# Fitting an antibody to the acidic strands of HPr

One glutamate on the target meets both chains of the starting antibody, pairing with an arginine, hydrogen-bonding to an asparagine and lying against a phenylalanine. It sits on a strand of an HPr family phosphocarrier protein from the Bacteroidota/Chlorobiota group. All structures and binding outcomes here are predicted, not measured.

Target: MIEKMVTVGLVAGLHARPSAALVREASKFDSELTLELYGFEVNGKSILGIMTLAAVEGAEIKLICEGTDEQAMMDHLVDQFERNFYLEEA

Starting Fv: VH: QVQLVQSGAEVKKPGASVKVSCKASGYTSTRAQMHWVRQAPGQGLEWMGRIELEDGDTKYAPRLQDRVTMTRDTSTSTVYMELSSLRSEDTAVYYCARSFRGHLTLNYWGQGTTVTVSS VL: DVVMTQSPLSLPVTLGQPASISCKSSQSINFPEDKNVPNWFQQRPGQSPRRLIYEISNRASGVPDRFSGSGSGTDFTLKISRVEAEDVGVYYCMQQSRDSGTFGQGTRLEIK

Co-folded model of the target and the binder:
Amino acid sequence: MIEKMVTVGLVAGLHARPSAALVREASKFDSELTLELYGFEVNGKSILGIMTLAAVEGAEIKLICEGTDEQAMMDHLVDQFERNFYLEEA
Amino acid sequence: QVQLVQSGAEVKKPGASVKVSCKASGYTSTRAQMHWVRQAPGQGLEWMGRIELEDGDTKYAPRLQDRVTMTRDTSTSTVYMELSSLRSEDTAVYYCARSFRGHLTLNYWGQGTTVTVSS
Amino acid sequence: DVVMTQSPLSLPVTLGQPASISCKSSQSINFPEDKNVPNWFQQRPGQSPRRLIYEISNRASGVPDRFSGSGSGTDFTLKISRVEAEDVGVYYCMQQSRDSGTFGQGTRLEIK
């Protein structure tokens, strides 16, 4: 199990589109993903779970990866957060 | 990947107790729950209870709470389920299943342990 | 004490045809604060159960996209868009919270 803090860089926050992107990217890995914000823990491979965090721009989310490929998943997801999931905010 | 390996089949008489073990290997974080589920011959699945691996906290199904005890040994990554005062109705396959904290699903299942209670 | 009620309990299906299994909970599921979410498991003959769908609609790893889950409130559904021979088995819905769990009665899917 490994943990790391990431920041939501999207102006509109972690709404439906970035949440779907997050689940899609996390689902490439066999490890489980948990997101923690304000004491709430949700399944990071669940769009509905992620959206209930209501994470806004600047929110600091703890990523918790657990599994045989946990380091690879963590590295990938950190990159995704740093690049706002390659989504445009027009 | 987590693998759950359970102890072997047991044959017991009514009134005895049985203790089934479930050993986790591969990845064994204590940030999880272990659940126990049983299935009588030809019947559906029945949830028995769960134990938090981090602190040992337990919750049991109301129908079984006075006869079931779950414990864990973090040093060996093993969980135990003990069922006392056995009756013929307790004849079943007993499964352990692992849930990640916050996920509310049973991610991995053991192979099952057959417990037969016969007079 | 949540009760999960499945229908039908027996489901004969022709190969290649769709199948649908209903699961009703006795209490409205208020996700995620109650953390009472339905999951779907498949048990093939002679095997341990395996996870198909978690948290209403998310497919588990390795589950074909012909399986889908949906629902809200008290009503939840598992659908198989085109049944294959390997889909034979018993399907269970389950509500799981941090402190409890309840399975439906199971739906036996058979090829007719």

H: and L: mark the antibody's heavy and light chains, each numbered sequentially. Unprefixed residues belong to the target. Each variant is built on and compared with the current lead, initially the starting Fv.

## 1. L:Glu55Ser

Q: In CDR-L2, L:Glu55 hydrogen-bonds to Ser46. Can serine stand in?

A: The substitution is expected to hurt badly. No reliable binding pose emerges, perhaps because serine cannot reach that target loop.

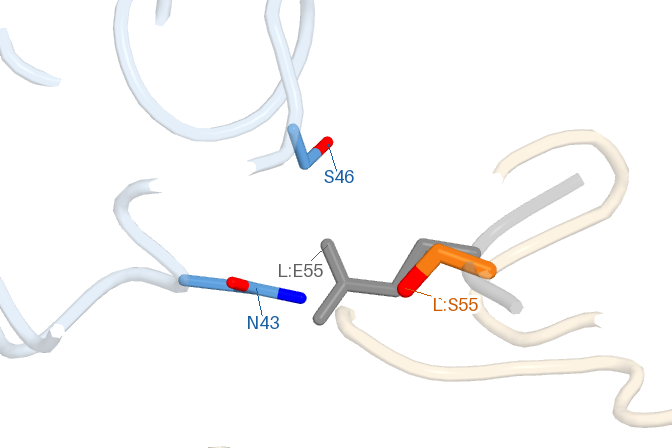
L:Glu55Ser near Asn43 and Ser46, with the old side chain gray, the new one orange and target residues blue. Dashes in these pictures mark polar contacts in a single prediction; some don't hold up in repeat predictions, and the text doesn't count them.

## 2. H:His103Val

Q: H:His103 in CDR-H3 hydrogen-bonds to Thr34 and the Leu33 backbone, and rests against Asn43. What does valine do here?

A: It scores far below the current lead, leaving the complex uncertain. Valine's side chain cannot form hydrogen bonds, which probably explains the drop.

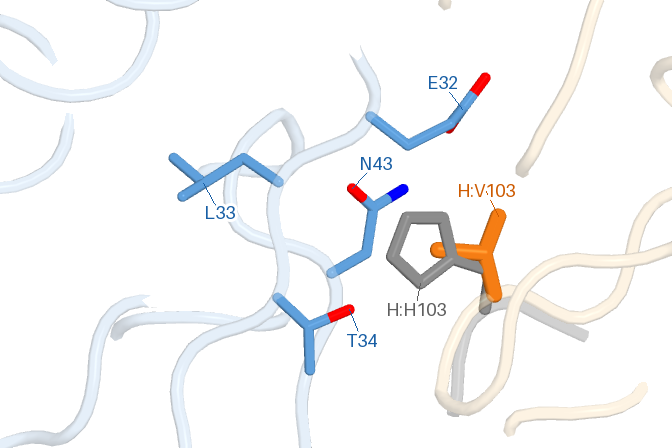
H:His103Val beside Leu33, Thr34 and Asn43.

## 3. H:Arg31Ile/L:Phe31Leu

Q: H:Arg31 in CDR-H1 forms a salt bridge with Glu41 and touches Ile64, while L:Phe31 in CDR-L1 meets Leu48 on a helix. How do two aliphatic replacements fare?

A: The pair is expected to reduce affinity sharply, and the antibody cannot be confidently placed. Lost charge, lost aromatic surface or both could be responsible.

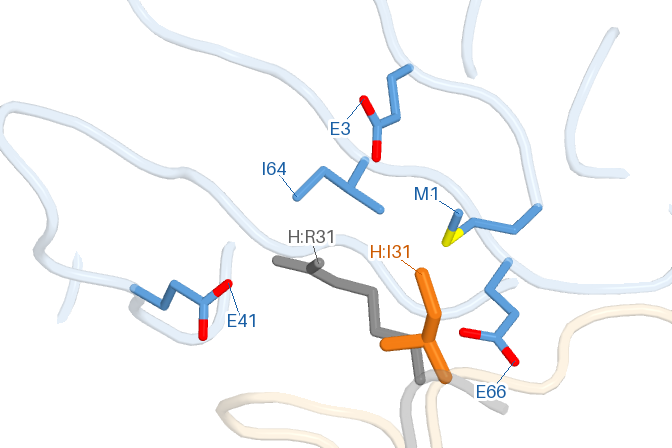
H:Arg31Ile near Glu41 and Ile64, overlaid on the earlier pose.

## 4. L:Lys35Leu

Q: L:Lys35 in CDR-L1 donates a hydrogen bond to the Glu41 backbone. What happens with leucine?

A: The variant scores about level, so the current lead stays. Leucine only grazes Thr52, suggesting that the lysine's bond contributes little.

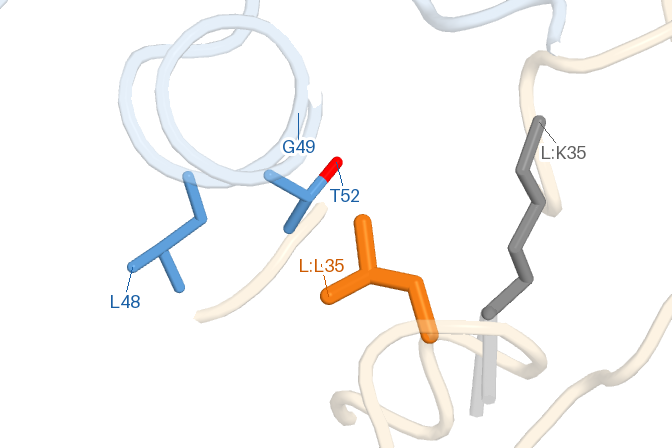
L:Lys35Leu near Leu48 and Thr52, with the old binder overlaid on the new pose.

## 5. H:His103Asn/L:Glu55Leu

Q: Can asparagine replace the histidine at Leu33, Thr34 and Asn43 while leucine replaces the glutamate at Ser46?

A: This variant greatly underperforms in silico and has no dependable pose. Both positions may need a polar group with a particular reach, though their effects are not separated here.

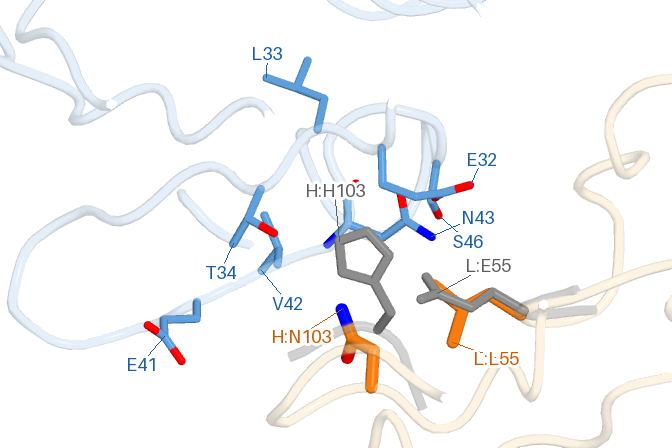
H:His103Asn/L:Glu55Leu near Thr34, Asn43 and Ser46, overlaid on the earlier pose.

## 6. H:Arg31His/L:Lys35Met

Q: Both original residues engage Glu41, the arginine at its side chain and the lysine at its backbone. What if histidine and methionine take over?

A: The pair is expected to help and becomes the current lead. H:His31 hydrogen-bonds to Glu41 and touches Met1 and Ile64, while L:Met35 brushes Val42 and Thr52. H:Phe100 gains contact with Thr34 and Ile64, and the H:Arg101 backbone bonds to Thr34. Closer seating on the strands may explain the gain.

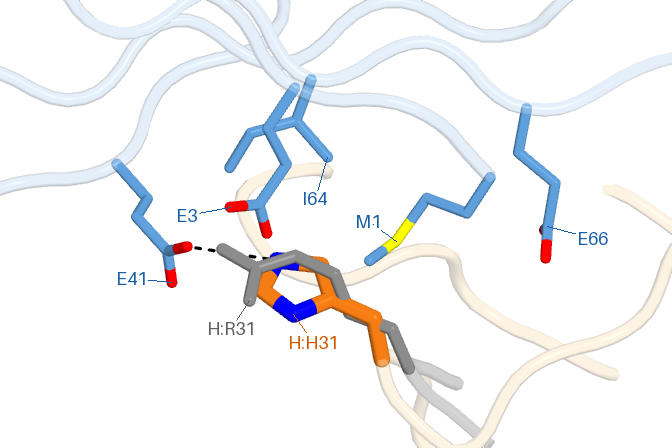
H:Arg31His among Met1, Glu41 and Ile64.

## 7. H:Phe100Leu

Q: H:Phe100 in CDR-H3 lies across Glu32, Thr34, Ile64 and Glu66. How does the smaller leucine compare?

A: Leucine outperforms it in silico and is carried forward. It touches only Glu32, but H:Gln1 now reaches Thr68, H:Val2 meets Glu66 and H:Tyr27 meets Met1. Meanwhile, H:Ser29 loses a bond to Glu66, and H:His31 leaves Met1 and Ile64. Removing the ring may let the heavy chain settle differently.

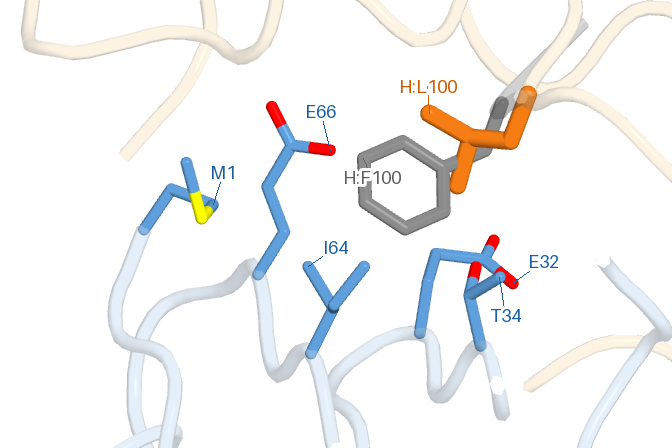
H:Phe100Leu facing Glu32, Thr34, Ile64 and Glu66.

## 8. H:Gly102His/L:Ser61Asn

Q: H:Gly102 in CDR-H3 skims Glu41, Val42 and Asn43, and L:Ser61 in CDR-L2 hydrogen-bonds to Asp30. What do larger side chains bring?

A: The result is expected to be a much weaker binder, with no trustworthy pose. Histidine may not fit where glycine approaches the target, although the asparagine could also contribute.

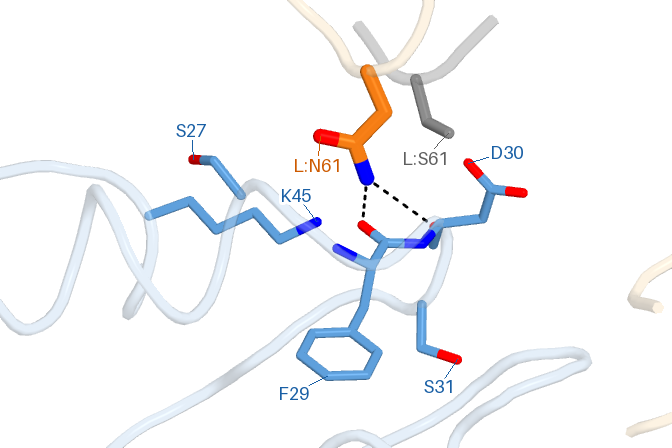
L:Ser61Asn near Asp30 and Lys45.

## 9. H:Arg101Met/H:Tyr108Asn

Q: In CDR-H3, H:Arg101 forms a salt bridge with Glu41, while H:Tyr108 lies against Glu32 and Glu66 and bonds to the latter's backbone. Can methionine and asparagine serve?

A: They score below the current lead. Methionine still touches Glu41 but cannot pair with its charge, and asparagine hardly reaches Glu66. Either loss could matter.

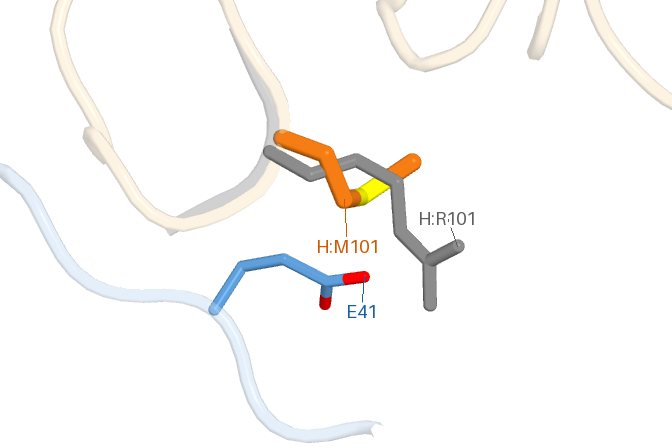
H:Arg101Met beside Glu41.

## 10. H:Tyr27Thr/H:Tyr108Asp

Q: H:Tyr27 in CDR-H1 rests on Met1, and H:Tyr108 on Glu32 and Glu66. What follows when both rings go?

A: The pair is expected to enhance affinity and is kept. H:Thr27 hydrogen-bonds to Glu66, and H:Gly102 gains a backbone-to-backbone bond with Asn43. These bonds may outweigh two apparent costs: H:Asp108 puts negative charge near Glu66, and H:Asn107 loses its packing against Glu32.

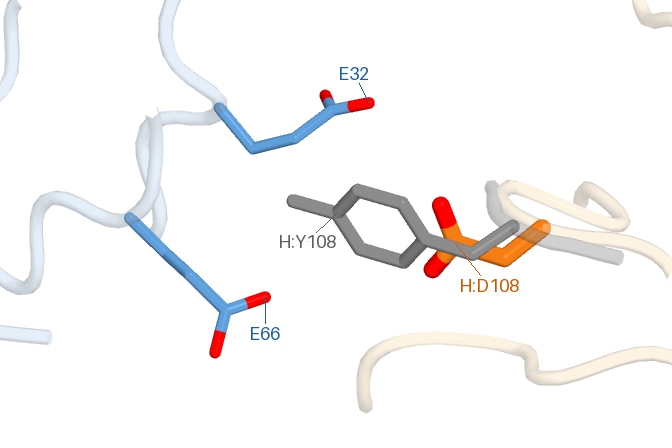
H:Tyr108Asp near Glu32 and Glu66.

## 11. H:Leu100His

Q: H:Leu100 touches Glu32. Does a polar ring suit this acidic neighborhood?

A: Histidine scores far below leucine. It keeps the Glu32 contact and adds a hydrogen bond to Glu66, but H:Gly102 loses its bond to Asn43 and L:Pro32 leaves Leu48. Like phenylalanine, it may impose a less favorable seating on the wider interface.

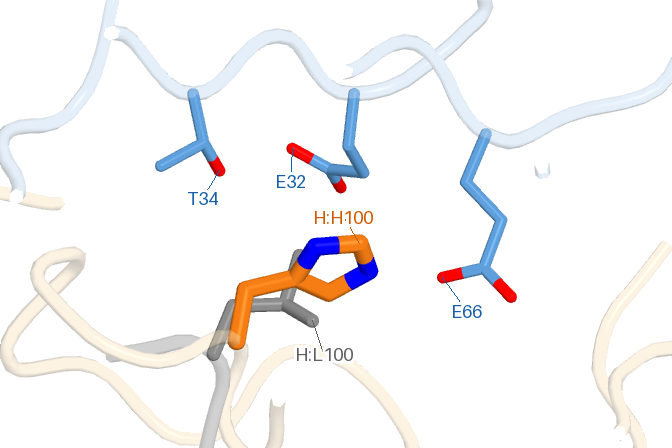
H:Leu100His among Glu32, Thr34 and Glu66.

## 12. H:Thr27Ser/H:Ser29Lys

Q: In CDR-H1, H:Thr27 bonds to Glu66 and H:Ser29 touches Met1. What comes of trimming one and making the other a lysine?

A: A large loss of affinity is expected, and the binding geometry is unresolved. Serine retains a hydroxyl, so the missing methyl group or the long, charged lysine may be at fault.

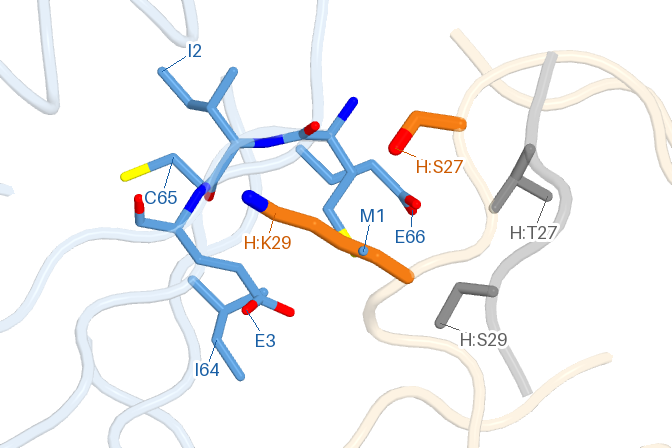
H:Thr27Ser/H:Ser29Lys near Met1 and Glu66, overlaid on the earlier pose.

## 13. H:His31Arg/H:Leu100Phe

Q: H:His31 now only brushes Glu3, Glu41 and Ile64, while H:Leu100 meets Glu32. What if both revert to their starting residues?

A: The variant underperforms heavily in silico. Arginine bridges to Glu3, Glu36 and Glu41 but sits near the positive Lys62. Phenylalanine touches Glu32 and Glu66, while H:Val2 loses Glu66 and L:Pro32 loses Leu48. Variant 7 suggests the ring accounts for at least part of the drop.

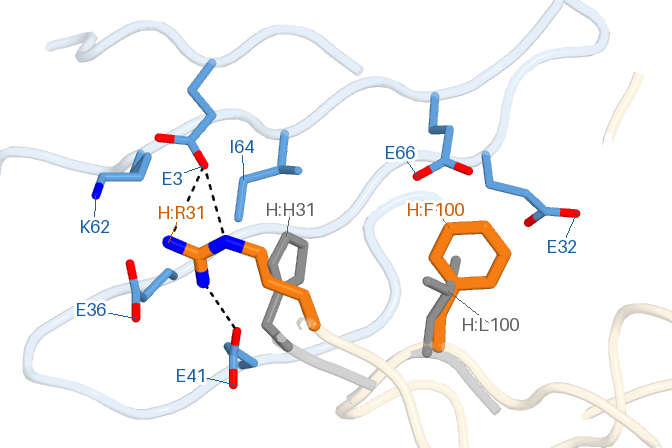
H:His31Arg/H:Leu100Phe with Glu32, Glu36, Glu41, Lys62 and Glu66.

## 14. H:Ser29Tyr/H:His31Arg

Q: H:Ser29 touches Met1, and H:His31 has only glancing contacts around Glu41. How do tyrosine and arginine fare together?

A: This variant is expected to be a stronger binder and becomes the current lead. Tyrosine covers Met1 and Ile64, arginine forms salt bridges with Glu36 and Glu41, and H:Asn107 rests against Glu32 again. Hydrophobic cover and charge pairing may both contribute.

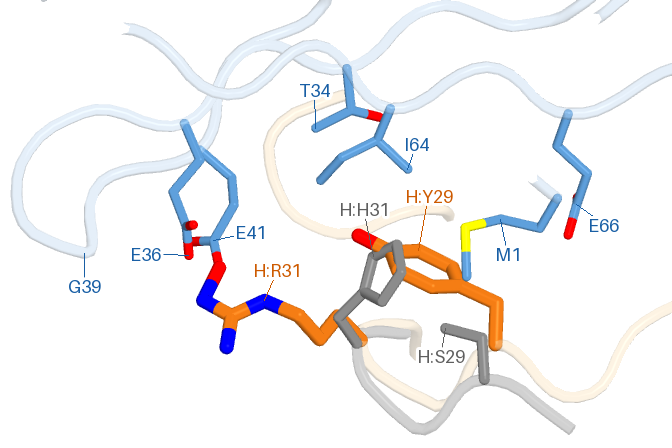
H:Ser29Tyr/H:His31Arg near Met1, Glu36, Glu41 and Ile64.

## 15. L:Tyr54Leu/L:Ser61Tyr

Q: Framework residue L:Tyr54 lies along Lys45 and bonds to its backbone, while L:Ser61 bonds to Asp30. What does moving the tyrosine do?

A: Predicted affinity is essentially unchanged, and the current lead stays. Leucine just grazes Asn43, but the new tyrosine spreads over Lys28, Phe29 and Asp30, and L:Asn58 picks up the Lys45 backbone. Elsewhere, L:Pro32 leaves Thr52 and H:Asp108 nears the like-charged Glu32. Gains and losses plausibly cancel.

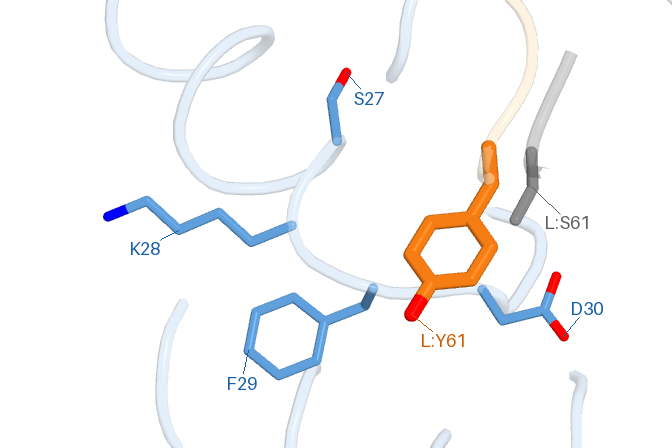
L:Ser61Tyr beside Lys28, Phe29 and Asp30.

## What this target wants

Variant 14 is the best overall and scores far above the start. It carries H:Tyr27Thr/H:Ser29Tyr/H:Phe100Leu/H:Tyr108Asp/L:Lys35Met, with H:Arg31 restored.

Final Fv: VH: QVQLVQSGAEVKKPGASVKVSCKASGTTYTRAQMHWVRQAPGQGLEWMGRIELEDGDTKYAPRLQDRVTMTRDTSTSTVYMELSSLRSEDTAVYYCARSLRGHLTLNDWGQGTTVTVSS VL: DVVMTQSPLSLPVTLGQPASISCKSSQSINFPEDMNVPNWFQQRPGQSPRRLIYEISNRASGVPDRFSGSGSGTDFTLKISRVEAEDVGVYYCMQQSRDSGTFGQGTRLEIK

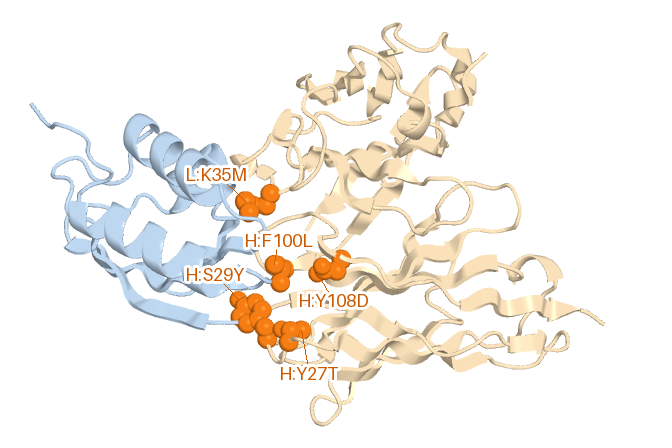
The final complex, with the target pale blue, the binder pale orange and side chains that differ from the start as orange spheres.

The predictions favor arginines facing the strand glutamates: H:Arg31 at Glu36 and Glu41, H:Arg101 at Glu41, H:Arg98 at Glu66 and L:Arg51 at Glu32. They also favor keeping two hydrogen-bonding side chains, H:His103 at Leu33 and Thr34, and L:Glu55 at Ser46. Every variant that replaces either scores far lower.

Evidence from paired substitutions is less direct, but supports H:Thr27 at Glu66, an aromatic H:Tyr29 over Met1 and Ile64, L:Phe31 at Leu48 and a compact H:Gly102 beside Asn43. L:35 appears tolerant of change.

At H:100, the predictions favor leucine and argue against the rings of phenylalanine and histidine. Both touch more of the target locally, yet both are expected to weaken binding.